Target, a HIT domain-containing protein: MFYILFCYYIKMNTLPNPIEGSLIFENKYLYVCLANFPITKGHSVVVWKEDVTDIHLLKRIEYEHLMDVVDQARNAILSTLGVEKVYLIYMDEVKHVHWHLVPRYDEEGFNVLTHNPKPLLDVSLAKDIIKHWKYLS

Starting design, a 90-residue minibinder: MSYAEFRNSPKYAAARERFYAFAEELGVAGEDAAVMSAERFTGDDGREYFQLLARIAATPERSAALHALGRVVDETEDVISFDGVPVRDD

Predicted complex (target, then binder):
Amino acid sequence: MFYILFCYYIKMNTLPNPIEGSLIFENKYLYVCLANFPITKGHSVVVWKEDVTDIHLLKRIEYEHLMDVVDQARNAILSTLGVEKVYLIYMDEVKHVHWHLVPRYDEEGFNVLTHNPKPLLDVSLAKDIIKHWKYLS
Amino acid sequence: MSYAEFRNSPKYAAARERFYAFAEELGVAGEDAAVMSAERFTGDDGREYFQLLARIAATPERSAALHALGRVVDETEDVISFDGVPVRDD
Repeated sequence: MFYILFCYYIKMNTLPNPIEGSLIFENKYLYVCLANFPITKGHSVVVWKEDVTDIHLLKRIEYEHLMDVVDQARNAILSTLGVEKVYLIYMDEVKHVHWHLVPRYDEEGFNVLTHNPKPLLDVSLAKDIIKHWKYLS
Repeated sequence: MSYAEFRNSPKYAAARERFYAFAEELGVAGEDAAVMSAERFTGDDGREYFQLLARIAATPERSAALHALGRVVDETEDVISFDGVPVRDD
């Protein structure tokens, strides 16, 4: 039950179209937005735009850029929410390169994965995360 | 049109291409030129528009160029945020 629900909701949160107002960052190669079905407040996704089926198929420079953006997004989320942890989750069941960034609040670490995904209702957090987003040089 | 239709539209592709071309004139590579949001608004003409909010890494030259265009929204020592040209939502 837990694994099935987790895989189902992660798959649903990898839809290619961000909800209006949920976009945090988008460049030529990727975008970052709030998840369409968050499991915690601030749950975000980093999505590679090109249809690449698995992360190991990226060129070295593409992988490095992807992970630089993941790091920047995680730092922006940490700064915005003041949470202790933002978990990085890469799920190999969806054939499109993306990362989940899942804030953990005051609970046992892995308990965050038992949360039921819910439709995103409040997109205003995206603008707050944008304010804390810093380019890393 | 809906936001999803806009994101998949030639209008969005063209707006992004204009932004990337502008960033390139400022010496910013495509990976470093970011759209941070697209906001919908009603213009004075009563028509619907999308306006991109964009961000690039700050340098004195980029700051001067963007301030000369009157589009700077916010600026820190590291980052310049500015408004892109609005795109009709029709």

The site centred on a target strand carrying F25, E26 and N27, flanked by loop residues N17 to E20, K28 and Y29, with I130 and Y135 nearby. The binder's first strand paired with it through a backbone hydrogen bond from V35 to target E26, while its first two helices reached the same strand and its loops.

All structures and effects on binding described here were computational predictions, not measurements. Each step was compared with the working design, the best variant up to that point. Residues belong to the binder unless marked as the target's.

## Step 1: A33V+R55L

With A33V+R55L, predicted binding was far weaker. Loop residue A33 had only grazed target E26, N27 and K28, while R55, on the second strand, had hydrogen-bonded to the backbone of target I130 and rested against target I130 and Y135. The variant could not be placed reliably, and this step could not separate the mutations' effects. Both were dropped.

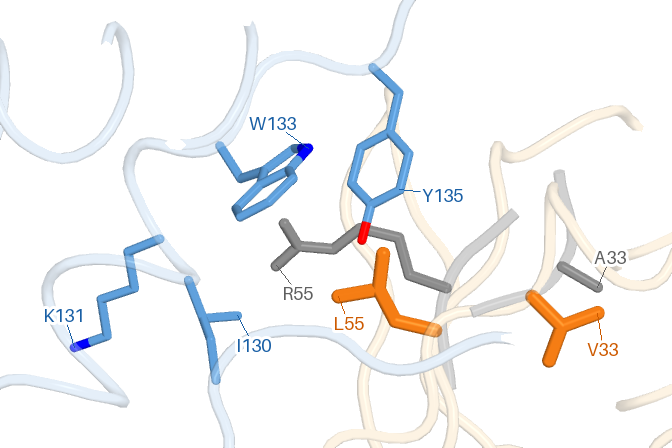
A33V+R55L near target I130, K131, W133 and Y135, with old side chains in gray, new ones in orange and target residues in blue. Only one of the repeated predictions is pictured each time, with dashes for its possible hydrogen bonds; the discussion ignores those that don't recur across predictions.

## Step 2: D32I+R55G

D32I+R55G sent computed binding sharply down. Glycine removed the side chain that had reached target I130, and isoleucine replaced a loop aspartate at the fringe of target Y135. No dependable bound arrangement emerged to show which change mattered, and the starting design stayed.

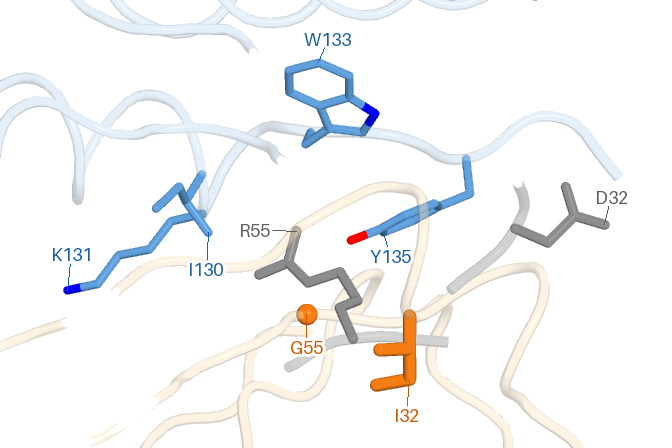
D32I+R55G with target I130, K131, W133 and Y135.

## Step 3: D32I

D32I alone gave a far lower predicted affinity and was rejected. Again the binder's placement was uncertain, so a large loss did not require changing R55. The faint contact of D32 with target Y135 does not explain this; perhaps the loop's shape suited a small polar residue better than a branched hydrophobic one.

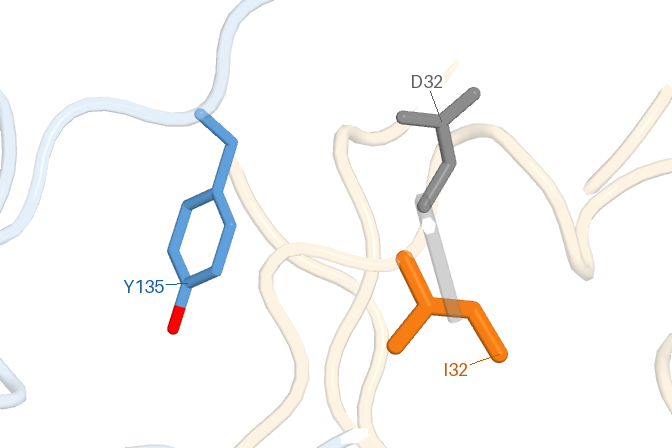
D32I beside target Y135.

## Step 4: R16L

R16L made predicted binding far stronger. On the second helix, R16 had formed a salt bridge with target E26 but also sat near the positive charge of target K49. Leucine only brushed either residue. Relief of that repulsion probably outweighed the lost bridge, a reason to judge a charge by all its neighbours. R16L entered the working design.

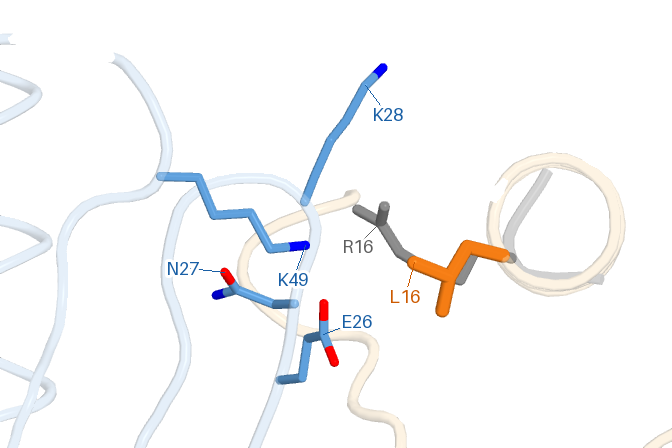
R16L with target E26, N27, K28 and K49.

## Step 5: G30P+A38V

Computed binding went up with G30P+A38V, and both were kept. Loop residue G30 had hardly met the target, whereas proline lay against target K28 and Y29 and may have stiffened the loop. On the first strand, A38 had made no consistent contact, and valine just reached target L23. Neither mutation was tested alone, so the gain belongs to the pair.

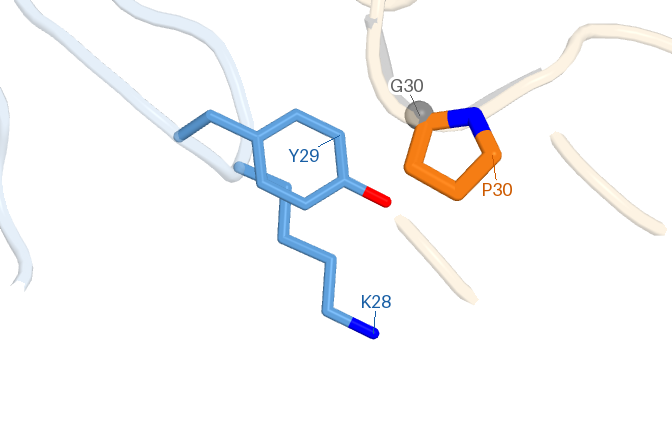
G30P beside target K28 and Y29.

## Step 6: F50W

F50W left predicted affinity about the same and was not adopted. Neither aromatic side chain at this second-strand position made lasting contact with the target. Elsewhere, the salt bridge from R40 to target E20 disappeared without an evident net cost.

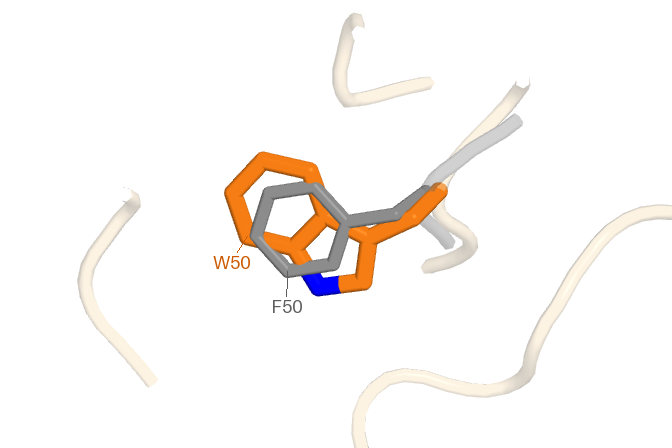
F50W, with the old binder laid onto the new pose and no target residue close enough to draw.

## Step 7: N8H

After N8H, computed binding was essentially unchanged. N8, on the first helix, had hydrogen-bonded to target N17, which histidine only skimmed. That bond seemed to contribute little, as often happens where water can take its place. The working design kept asparagine.

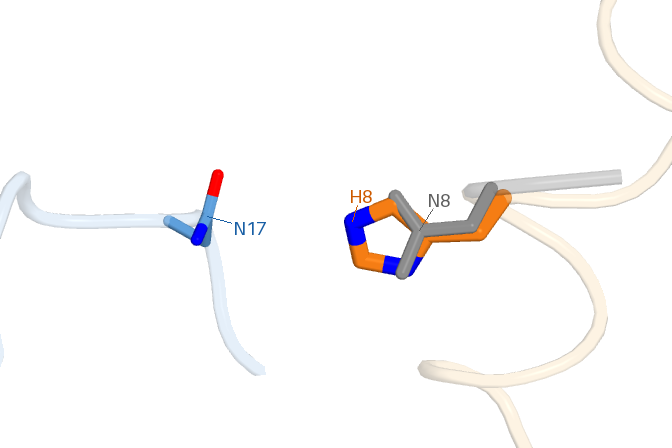
N8H beside target N17.

## Step 8: R7K

R7K weakened predicted binding. Lysine preserved this first-helix position's salt bridge with target E26 but lost arginine's packing against target P18. Charge alone was apparently not enough, and arginine's longer reach and flat end may have let it serve both partners. R7 stayed.

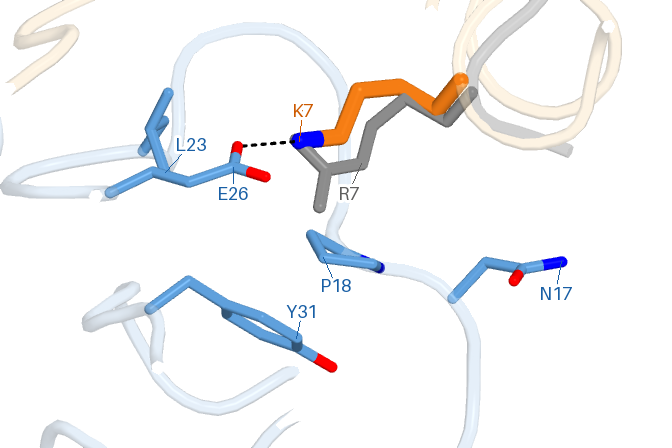
R7K among target N17, P18, L23, E26 and Y31.

## Step 9: Y12R+E39L

Predicted affinity was much lower for Y12R+E39L, which was discarded. Y12, on the second helix, had hydrogen-bonded to and leaned on target E26, while E39, on the first strand, had formed a salt bridge with target K127. Disrupting either could have mattered, but the variant yielded no trustworthy complex to inspect.

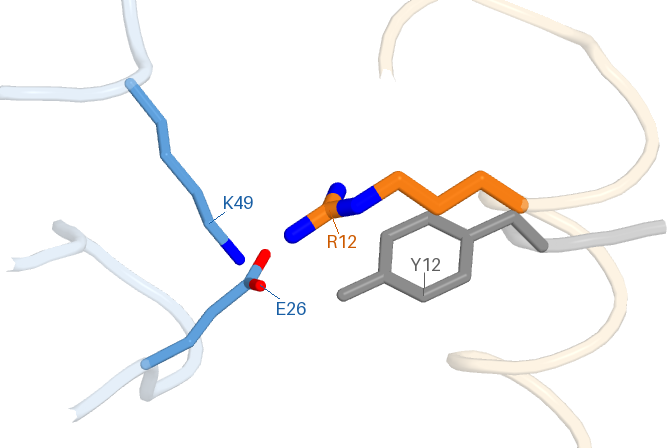
Y12R with target E26 and K49, the variant laid onto the earlier design's pose.

## Step 10: R40H+R55Y

With R40H+R55Y, computed binding went down. On the first strand, histidine scarcely reached target E20, the salt-bridge partner of R40. Tyrosine at 55 settled against target I130 and Y135 but lacked arginine's hydrogen bond to the target I130 backbone. The added packing apparently did not repay the lost polar contacts, though neither mutation could be singled out. Both arginines remained.

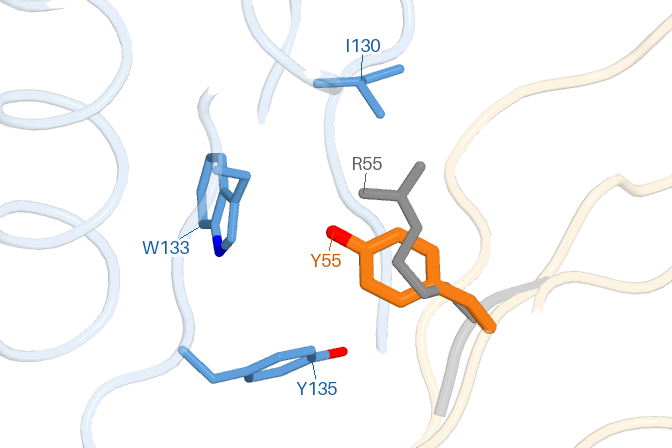
R55Y with target I130, W133 and Y135.

## Step 11: Y20D+A33T

Y20D+A33T produced much weaker predicted binding and was set aside. From the second helix, Y20 had lain against target N27 and K28 and hydrogen-bonded to their backbone and to target K49. The shorter aspartate kept only a glancing contact with target K28. Threonine at 33, like alanine, touched the target lightly. R55 gained packing against target I130, while P30 lost its packing against target K28. Losing tyrosine is the more visible explanation, but branching at 33 could also have hurt.

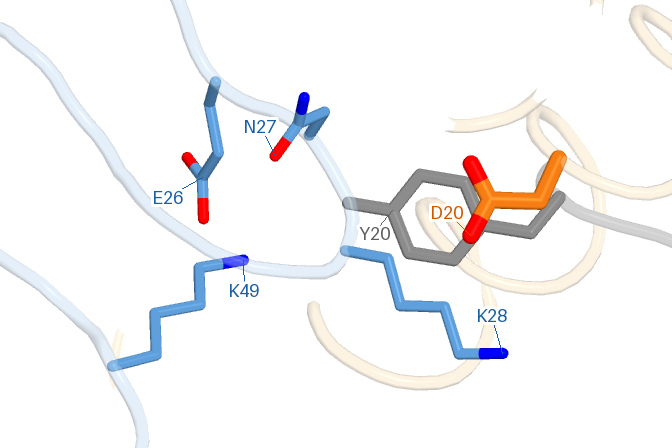
Y20D with target E26, N27, K28 and K49.

## Step 12: A57P

A57P raised predicted affinity. Alanine at this second-strand position had made no stable target contact, whereas proline sat against target Y135. D32 now packed against that tyrosine too, although P30 eased away from target K28. Proline rings often pair well with aromatic rings, so a snugger seat for target Y135 plausibly explained the gain. A57P was carried forward.

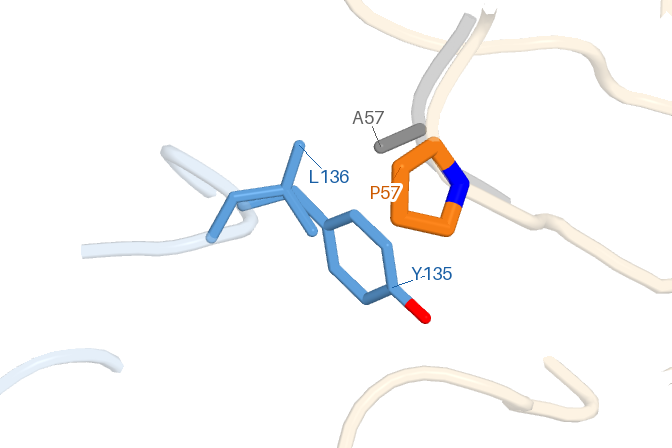
A57P beside target Y135 and L136.

## Step 13: V79L

Predicted binding held about level with V79L. Valine and leucine both rested against target Y135 from the fourth strand, suggesting that either hydrophobic side chain could fill the role and that extra size added little. Valine was retained.

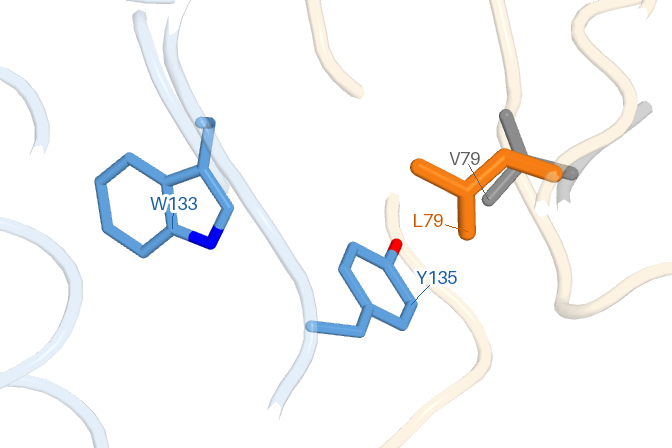
V79L with target W133 and Y135.

## Step 14: D78L

D78L brought computed binding down and was not kept. Neither residue at this loop position consistently touched the target, but neighbouring V79 lost its packing against target Y135. The effect was probably indirect, with aspartate helping to hold the loop that positioned V79.

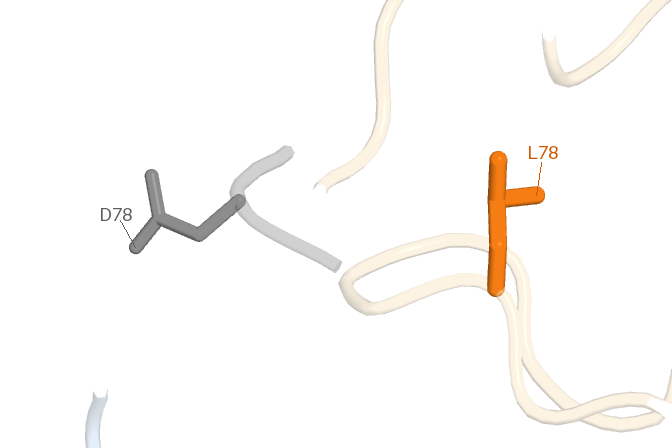
D78L, with the old binder laid onto the new pose and no target residue near enough to show.

## Step 15: A33V

For A33V alone, predicted affinity was far lower, so alanine stayed. Both side chains merely grazed target E26 and N27, but their surroundings changed. Y20 lost its hydrogen bond to target K49, D32 lost its packing against target Y135, and P30 shifted from target Y29 to target K28. The branched valine may have distorted the loop, which suggests that changes at 33 also contributed in steps 1 and 11.

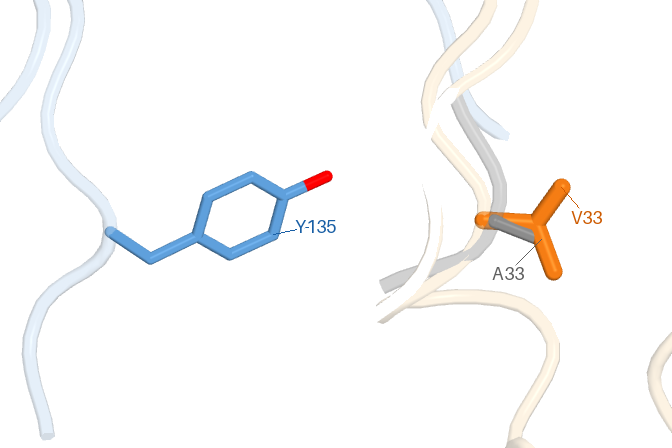
A33V with target Y135.

## Step 16: Y3R

Y3R made predicted binding much weaker and was rejected. On the first helix, tyrosine had covered target I19 and E20. Arginine stayed against target E20 and added a salt bridge to it, but gave up target I19. R40 lost its own bridge to target E20, perhaps through competition. The bond from Y20 to target K49 and the packing of D32 against target Y135 also went, although P30 regained target K28. The new charge pair seemingly could not offset these losses.

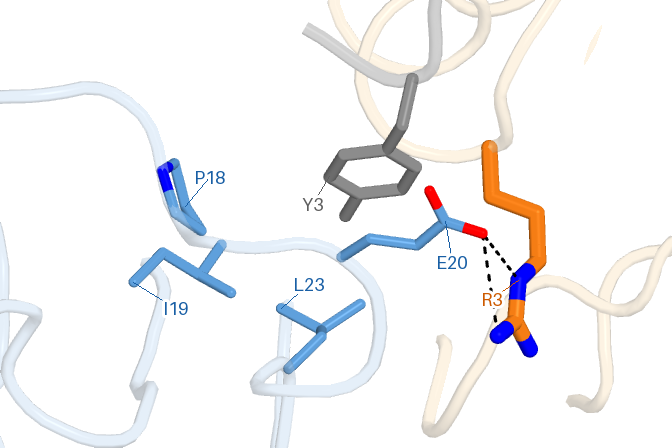
Y3R with target P18, I19, E20 and L23.

## The final design

The best design carried R16L+G30P+A38V+A57P. Its predicted binding was far stronger than that of the starting design, and its interface was modelled with confidence.

Final sequence: MSYAEFRNSPKYAAALERFYAFAEELGVAPEDAAVMSVERFTGDDGREYFQLLARIPATPERSAALHALGRVVDETEDVISFDGVPVRDD

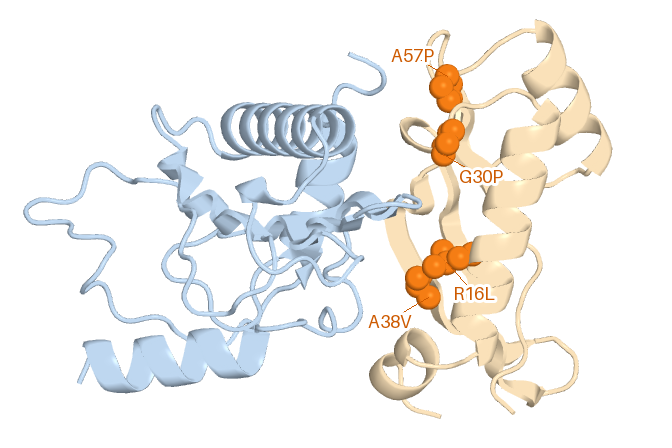
The whole final complex, with the target in pale blue, the binder in pale orange and side chains that differ from the start as orange spheres.

## What this target wants

The predictions favored a binder that paired V35 with the backbone of target E26 and covered target F25 with A34 and M36, though these positions were never varied. Around that core, they favored an aromatic residue at 3 against target I19, arginine at 7 spanning target P18 and E26, and neutral leucine over arginine at 16, near target K49. Target Y135 was best accommodated by proline at 57, aspartate at 32 and valine or leucine at 79.

On the evidence of paired mutations only, the predictions also favored proline at 30 with valine at 38, hydrogen-bonding tyrosines at 12 and 20, glutamate at 39 facing target K127, and arginines at 40 and 55.

They disfavored branched side chains at 33 and hydrophobic replacements for the loop aspartates at 32 and 78, even where direct contact was slight or absent. They also argued against adding a salt bridge at the expense of existing packing, or keeping one that placed a positive charge beside target K49.